Mutating a nanobody against dephospho-CoA kinase

The target is dephospho-CoA kinase from Clostridia.

Target sequence: MLKIGLTGGIGSGKSTISEMLSKRGFDIIDADIVAREVLNKYPEIICEIKKNFGETFVDENNKLKRRELGNFIFAVQEKRKKYEEIIMPFIVKDIFYRINQLDEKGKEVCIIDAATLIENNLHKYMDVNILVWVDSLTQFERIKNRDKLPHSEILNRINSQMSLEEKIKFADYTIDNSKSLKDTEEELNITLREIGRNFRGVKCLSNLGTN

Starting nanobody, numbered sequentially along the chain: EVQLVESGGGVVQPGGSLRLSCAASGFTFSEYRMYWYRQAAGIERELIASIFDDDNIYYVDSVKGRFTISRDNSENTMYLQMNSLRAEDTGLYYCAKVPTDPEERLKNPGRLLLVWGQGTLVTVSS

This is the structural model for those sequences.
């Protein structure tokens, strides 16, 4: 089964491409959904939460007090980073479990949708990586309009993650989401066709329509 | 400047073996997925194998089990071990990577834009 990594940056509009792929019937493994679901699947996470953050966030039934834990962790960047280090091995494990389940069902392609695909080294396990790109002006304006933040705060958010210029070297394909939705969809069509031509064993991609 | 130099091509009998090399320079080799393509006369270049690392290797069905792709990041070199060669394996063999420069990457969005070597000729004949 072909594994396609889908990533982007803040304000790039990766969810637009993910929605286009979902509407076309592609199987999508959303890393944000996986991150929430692993808390129920792996009791080892509860043990690690107790070790690193104390027993306050675990109830008498050995279940996480998710709202309280979330409020505590996401208030401070250092605590958030520690939480992510605890859960990341389980997220990666569960992503590969889901990949294997799709492969056993005879699926030809799956999309691994992860904002931190590169930062968490998930890109190294993909057959193809797609970066959703946005130009700097459009990126800034989209964040400004969405979040209504001061100019300096928008720049702080952009600069707190790996830049799109750094990410692009890990991508095989780039989709420019700076223009219209029609232009973005045409670039997605081109990308899927190119993947189908290069990875010829993937029949669900070979019917993409350039004649 | 990015340079990719293929070597190890030649004339071989059917069932024979060849080992191709791709020497790379001008970029951080370990950070890039590397590709082998081939081109037979009158046909478009076709992907035959790609590698990121030992855990991320792709082969097209026509070469699977006969060809082995590998890389040595300390030597900035990619290899293609070709066994059980057939007449239909005859062609020019190219190594390739995506461009290093972000501006070059964005000239043709949605396409796999590649930087190519010069190619090395493999001829399989009885």
């Amino acid at each position: 089964m072909l594994k396609i990594g889908l990533t982007g940056g803040i304000g790039s509009g990766k969810s637009t491409i993910s929605e286009m792929l979902s509407k076309r019937g592609f199987d999508i493994i959303d890393a944000d959904i996986v991150a929430r679901e692993v808390l129920n699947k792996y009791p080892e996470i509860i043990c690690e939460i107790k070790k690193n953050f104390g027993e306050t966030f675990v109830d008498e039934n050995n279940k996480l007090k998710r709202r309280e834990l979330g409020n505590f962790i996401f208030a401070v960047q250092e605590k958030r980073k520690k939480y992510e280090e605890i859960i990341m091995p389980f997220i990666v494990k569960d992503i590969f479990y889901r990949i294997n389940q799709l492969d056993e069902k005879g699926k030809e392609v799956c999309i691994i949708d992860a904002a931190t695909l590169i930062e968490n080294n998930l890109h190294k396990y993909m057959d193809v990586n797609i970066l959703v790109w946005v130009d700097s002006l459009t990126q800034f304006e989209r964040i400004k309009n969405r979040d209504k933040l001061p100019h300096s705060e928008i720049l702080n958010r952009i600069n707190s993650q790996m830049s799109l210029e750094e990410k692009i070297k890990f991508a095989d394909y780039t989709i420019d989401n700076s223009k219209s939705l029609k232009d973005t969809e045409e670039e997605l069509n081109i990308t899927l066709r190119e993947i189908g031509r290069n990875f010829r064993g993937v029949k669900c991609l070979s019917n993409l329509g350039t004649n | 400047e990015v340079q990719l130099v293929e070597s190890g091509g030649g004339v071989v009998q059917p069932g024979g073996s060849l080992r191709l090399s791709c020497a790379a320079s001008g970029f951080t080799f370990s950070e890039y997925r590397m590709y082998w393509y081939r081109q037979a006369a009158g046909i478009e270049r076709e992907l035959i194998a790609s590698i990121f690392d030992d855990d991320n290797i792709y082969y097209v069905d026509s070469v699977k089990g006969r060809f082995t792709i590998s890389r040595d990041n300390s030597e900035n070199t990619m290899y293609l071990q070709m066994n059980s060669l057939r007449a239909e394996d005859t062609g020019l063999y190219y190594c390739a990577k995506v461009p290093t420069d972000p501006e070059e990457r964005l000239k043709n969005p949605g396409r796999l834009l590649l930087v190519w070597g010069q190619g090395t000729l493999v001829t399989v004949s009885s």

All structures and binding changes described here are computed predictions, not measurements.

1. The first mutant combines E31S in CDR1 with G110S in CDR3. In the starting design, which serves as the baseline, Glu31 forms a salt bridge with target Lys169, and the Gly110 backbone hydrogen-bonds to target Thr174 and Thr191. The pair is predicted to weaken binding and is dropped. Ser110 keeps backbone bonds to both threonines, but Ser31 only grazes target Phe170, and binder Arg111 loses its salt bridge to target Glu194. Lost charge pairing may explain the result, though neither mutation is tested alone.

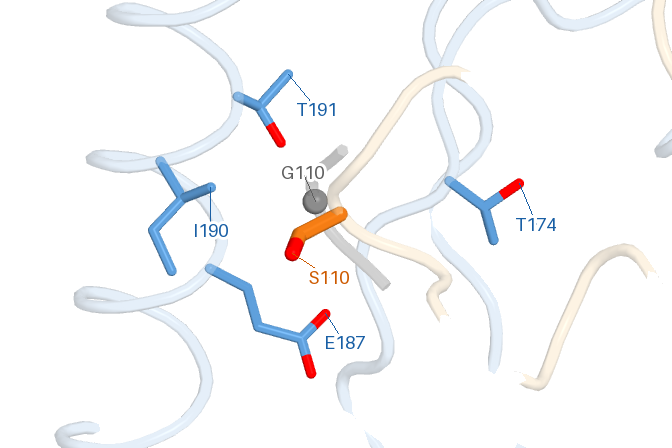
G110S beside target Thr174, Glu187, Ile190 and Thr191, with the old side chain in gray, the new one in orange and target residues in blue. Here and below, any dashes link polar atoms that lie close in one sampled model; a bond that most other predictions lack is treated as absent in the text.

2. L112Y replaces a CDR3 leucine that rests against target Asp172 and Tyr173. This mutant scores below the baseline, so leucine stays. Tyrosine touches the same residues, but binder Gly110 loses its bond to the target Thr191 backbone, and binder Arg111 its salt bridge to target Glu194. The larger, hydroxyl-bearing ring may shift the neighboring loop.

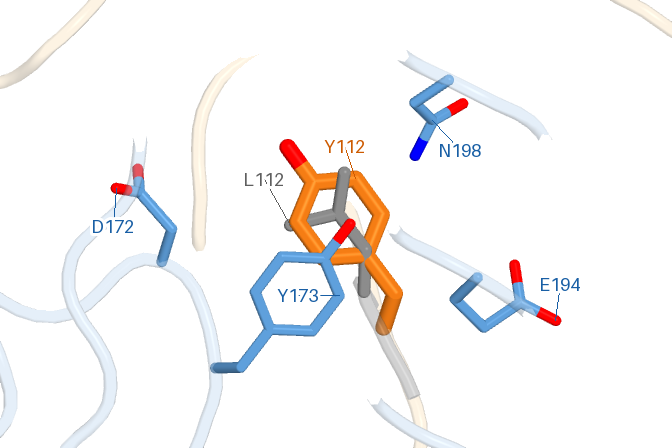
L112Y with target Asp172, Tyr173, Glu194 and Asn198.

3. Y58V in CDR2 comes with R105Y in CDR3. Tyr58 lies against target Phe199, while Arg105 hydrogen-bonds to the target backbone at Ile168, Ala171 and Asp172. The calculation strongly disfavors the pair, and the baseline stands. No reliable binding pose emerges. Tyrosine probably cannot reproduce arginine's spread of hydrogen-bond donors, although removing the ring at position 58 could also matter.

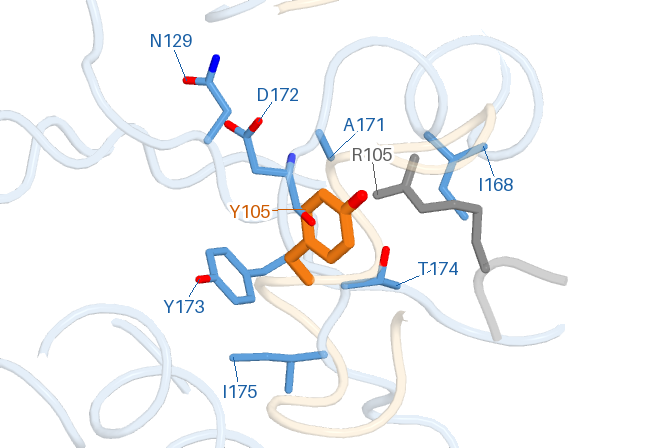
R105Y laid onto the baseline pose, near target Ile168, Ala171, Asp172 and Thr174.

4. F52Y adds a hydroxyl to a CDR2 ring that contacts target His123 and Lys124. It is predicted to strengthen binding and joins the baseline. Tyr52 still leans on Lys124 and now hydrogen-bonds to His123, while the backbone of binder Leu112 gains a bond to target Glu194. The likely benefit is that the hydroxyl finds a polar partner while the ring keeps its place.

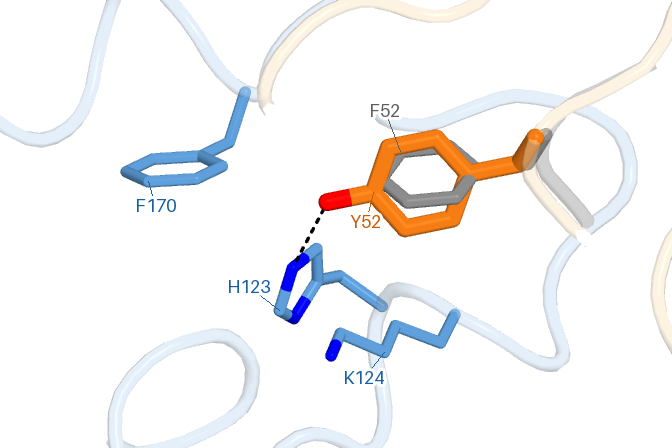
F52Y beside target His123, Lys124 and Phe170.

5. D55I changes a CDR2 aspartate that has no consistent contact with the target. The mutant is disfavored by the calculation and set aside. Isoleucine finds no steady partner either, and the mixed gains and losses elsewhere offer no clear explanation. A position facing solvent may simply suit a charged side chain better than a hydrophobic one.

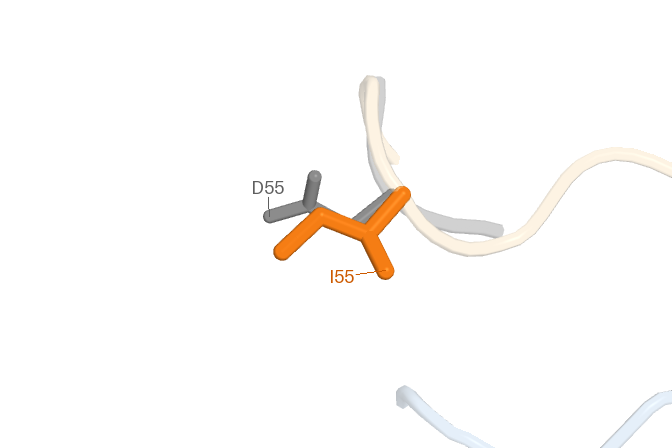
D55I, with no target residue near enough to be drawn.

6. P102D replaces a CDR3 proline that sits against target Ile168. It scores far below the baseline, and proline is retained. Aspartate still touches Ile168, and only the backbone bond from binder Leu112 to target Glu194 disappears, so the contacts hardly explain so large a drop. Possible causes are a more flexible loop and a charge placed against a nonpolar side chain.

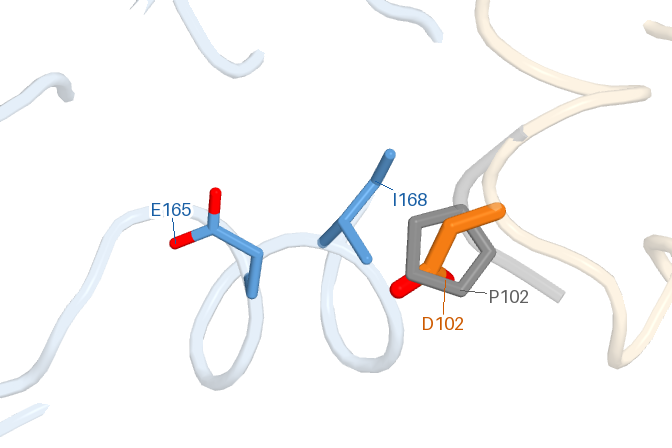
P102D next to target Glu165 and Ile168.

7. G110Y puts an aromatic side chain on the CDR3 glycine whose backbone pairs with those of target Thr174 and Thr191. Binding is predicted to weaken greatly, so Gly110 remains. The nanobody can no longer be placed with confidence. Backbone pairing needs a close approach, which probably leaves little room for a ring.

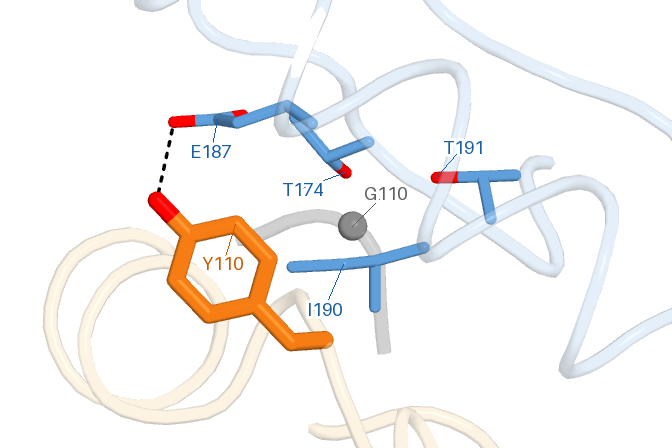
G110Y with target Thr174, Glu187, Ile190 and Thr191.

8. R33F in CDR1 is paired with Y58W in CDR2. Arg33 makes a salt bridge to target Asp172 and a hydrogen bond to the target Met126 backbone, and Tyr58 contacts target Phe199. This mutant is strongly disfavored by the calculation and is not kept. Its pose is uncertain. Phenylalanine offers neither arginine's charge nor its donors, though tryptophan's bulk may contribute too.

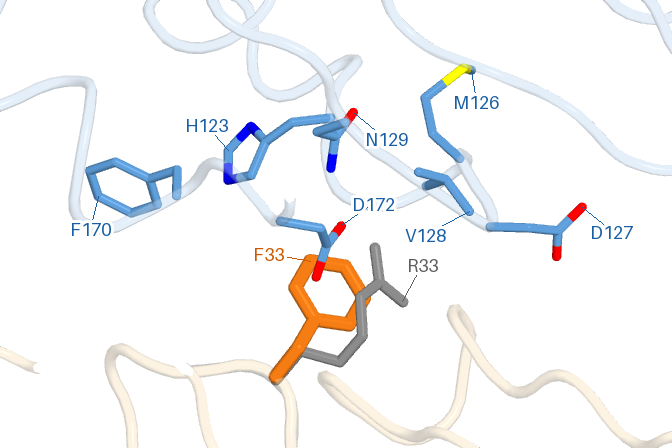
R33F among target His123, Met126, Asp127 and Asp172.

9. L106P changes a CDR3 leucine nestled against target Trp133 and Ile168. A large weakening of binding is predicted, and the baseline is unchanged. There is no dependable pose from which to read new contacts. Proline plausibly falls short of this hydrophobic patch, and it may distort the loop by restricting the backbone and removing an amide hydrogen.

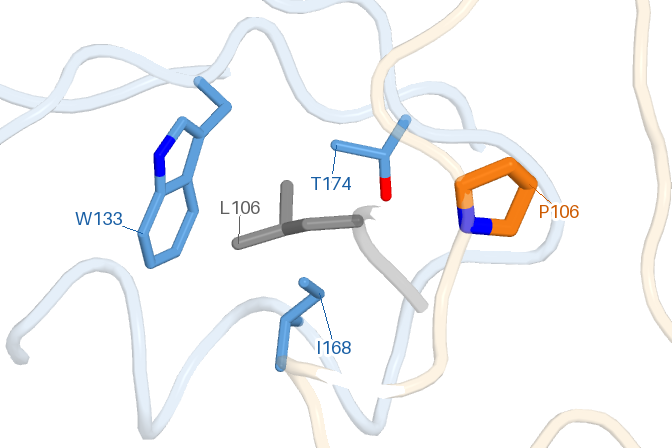
L106P superimposed on the baseline pose, with target Trp133, Ile168 and Thr174.

10. R33I and Y52Q alter CDR1 and CDR2 together. Arg33 engages target Met126 and Asp172, and Tyr52 meets target His123 and Lys124. The mutant scores far below the baseline and is discarded. Its placement on the target is unresolved. Isoleucine cannot form a salt bridge and glutamine lacks an aromatic face, so either change could be responsible.

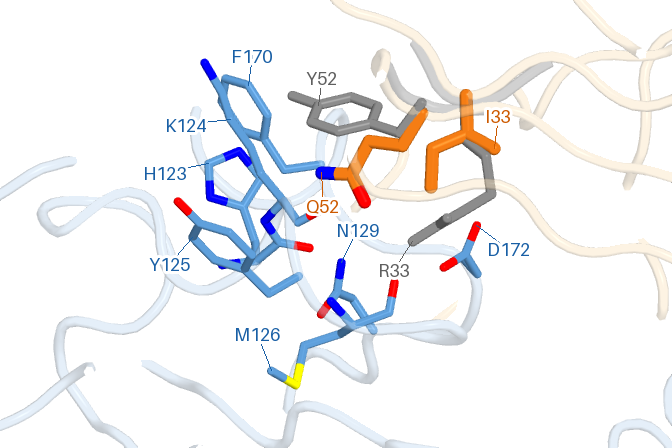
R33I and Y52Q laid onto the baseline pose, near target His123, Lys124, Met126 and Asp172.

11. P109S replaces a CDR3 proline that touches target Glu187. The calculation favors it, and it is carried forward alongside F52Y. Ser109 hydrogen-bonds to Glu187. Proline has no donor to offer a carboxylate, so the small polar residue probably suits this acidic neighbor better.

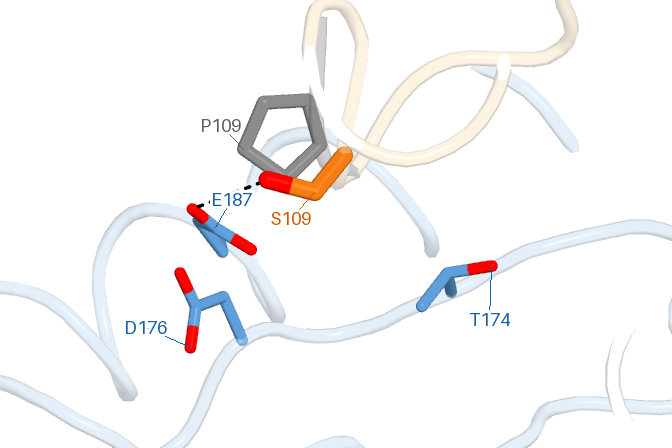
P109S beside target Thr174, Asp176 and Glu187.

12. Y52H in CDR2 accompanies R105L in CDR3. Tyr52 hydrogen-bonds to target His123, and Arg105 to the target backbone at Ile168, Ala171 and Asp172. Together the mutations are predicted to weaken binding sharply, and neither is kept. No trustworthy pose is found. Leucine's side chain cannot donate hydrogen bonds, which suggests the same problem as in mutant 3, but in both cases a second mutation clouds the reading.

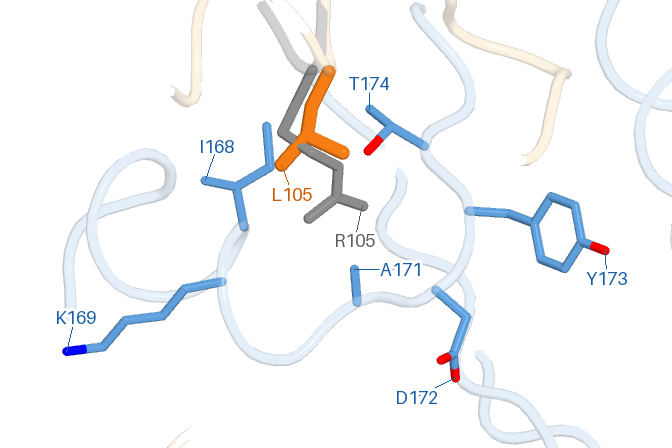
R105L with target Ile168, Ala171, Asp172 and Thr174.

13. R33E reverses the charge of a CDR1 arginine that, in the current baseline, pairs with target Asp172 and bonds to the target backbone at Met126 and Asp127. The mutant scores far below the baseline, so arginine stays. The modelled complex is too uncertain to interpret. Glutamate would likely repel Asp172 and cannot donate to backbone carbonyls. As a single mutation, it isolates the importance of position 33 in a way that mutants 8 and 10 do not.

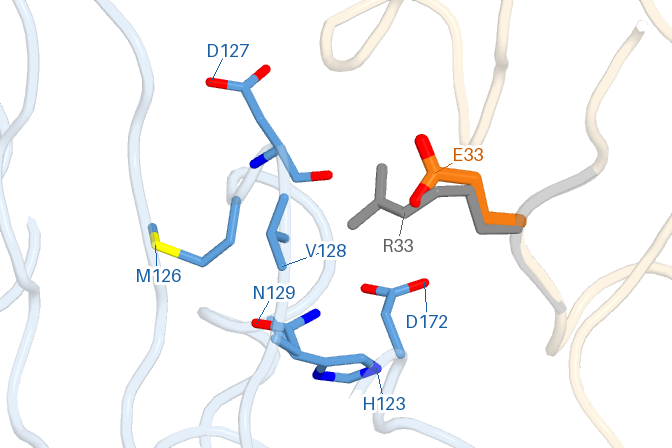
R33E placed on the baseline pose, near target Met126, Asp127 and Asp172.

14. L112F exchanges the CDR3 leucine lying against target Asp172 and Tyr173 for phenylalanine. It scores about level with the baseline, which keeps leucine. Phe112 holds those contacts, reaches target Glu194 and Asn198, and bonds to Glu194 through its backbone. Meanwhile binder Arg111 loses its contact with target Ile190 and its salt bridge to Glu194, so gains and losses appear to cancel.

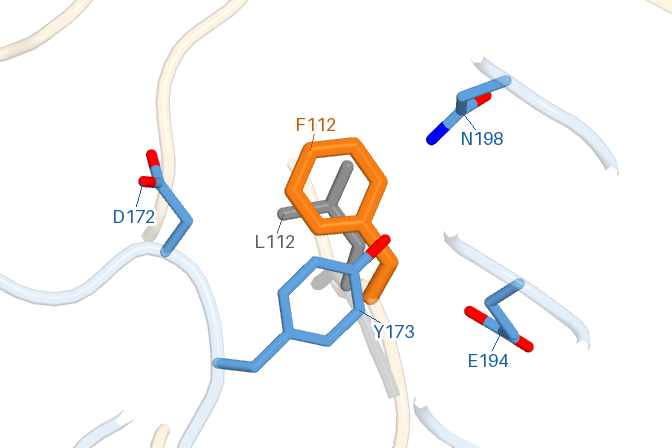
L112F beside target Asp172, Tyr173, Glu194 and Asn198.

15. Y32Q in CDR1 is combined with P99T in CDR3. Tyr32 rests on target Lys169, while Pro99 has no regular partner on the target. The pair is predicted to strengthen binding, and both mutations enter the baseline. Gln32 hydrogen-bonds to the Lys169 backbone. Thr99 makes no steady contact itself, but binder Thr100 now touches Lys169 and binder Arg105 bonds to target Thr174. The gain could come from the glutamine's bond, from CDR3 settling differently without its proline, or from both.

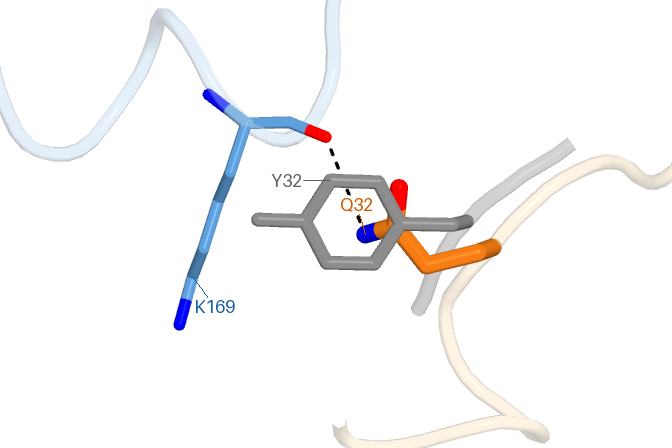
Y32Q next to target Lys169.

16. Q32Y restores the CDR1 tyrosine while S109N changes CDR3. Gln32 bonds to the backbone of target Lys169, and Ser109 to target Glu187. The calculation strongly disfavors this mutant, leaving the baseline as it is. Tyr32 touches Lys169 without the hydrogen bond, and Asn109 only brushes target Glu187 and Ile190. Binder Thr100 also leaves Lys169, and binder Gly110 loses its pairing with the backbones of target Thr174 and Thr191. Asparagine may displace this stretch of CDR3, though its effect cannot be separated from that of Q32Y.

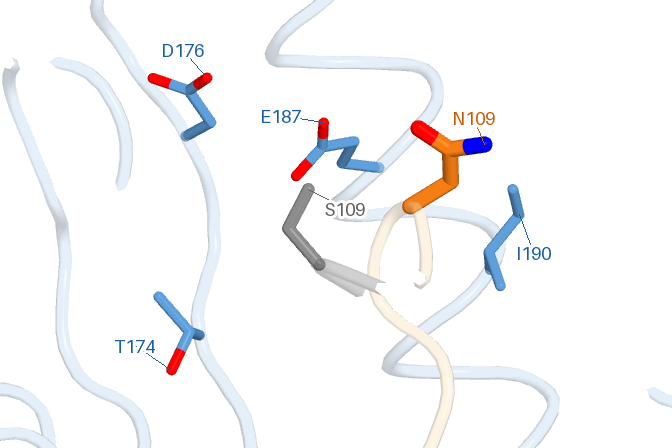
S109N with target Thr174, Asp176, Glu187 and Ile190.

The best design overall is mutant 15, which carries Y32Q, F52Y, P99T and P109S. It has a confidently modelled interface and is predicted to bind far more strongly than the starting nanobody.

Final sequence: EVQLVESGGGVVQPGGSLRLSCAASGFTFSEQRMYWYRQAAGIERELIASIYDDDNIYYVDSVKGRFTISRDNSENTMYLQMNSLRAEDTGLYYCAKVTTDPEERLKNSGRLLLVWGQGTLVTVSS

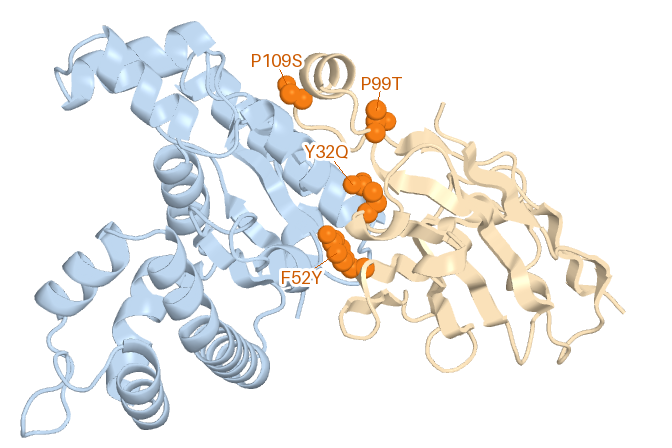
The whole final complex, with the target in pale blue, the binder in pale orange and the side chains that differ from the start as orange spheres.

Against this target, the predictions favor a binder that supplies hydrogen bonds to exposed backbone and acidic side chains. Binder Arg33 does both, at target Met126 and Asp172. Binder Arg105 appears to anchor the target backbone at Ile168 and Ala171, although it is never mutated alone. Tyrosine is favored at binder position 52, facing target His123, and serine at 109, facing target Glu187. Binder Gln32 and Thr99 are favored as a pair, with the glutamine joining binder Glu31 at target Lys169.

The predictions also favor keeping the close fit of CDR3: Pro102 against target Ile168, Leu106 against target Trp133, and Gly110 where the backbones meet. Binder position 112 accepts leucine or phenylalanine, but tyrosine is disfavored. The changes to avoid most, by the calculation, are removing the charge and donors of Arg33, putting aspartate at 102 or proline at 106, and adding a bulky ring at 110.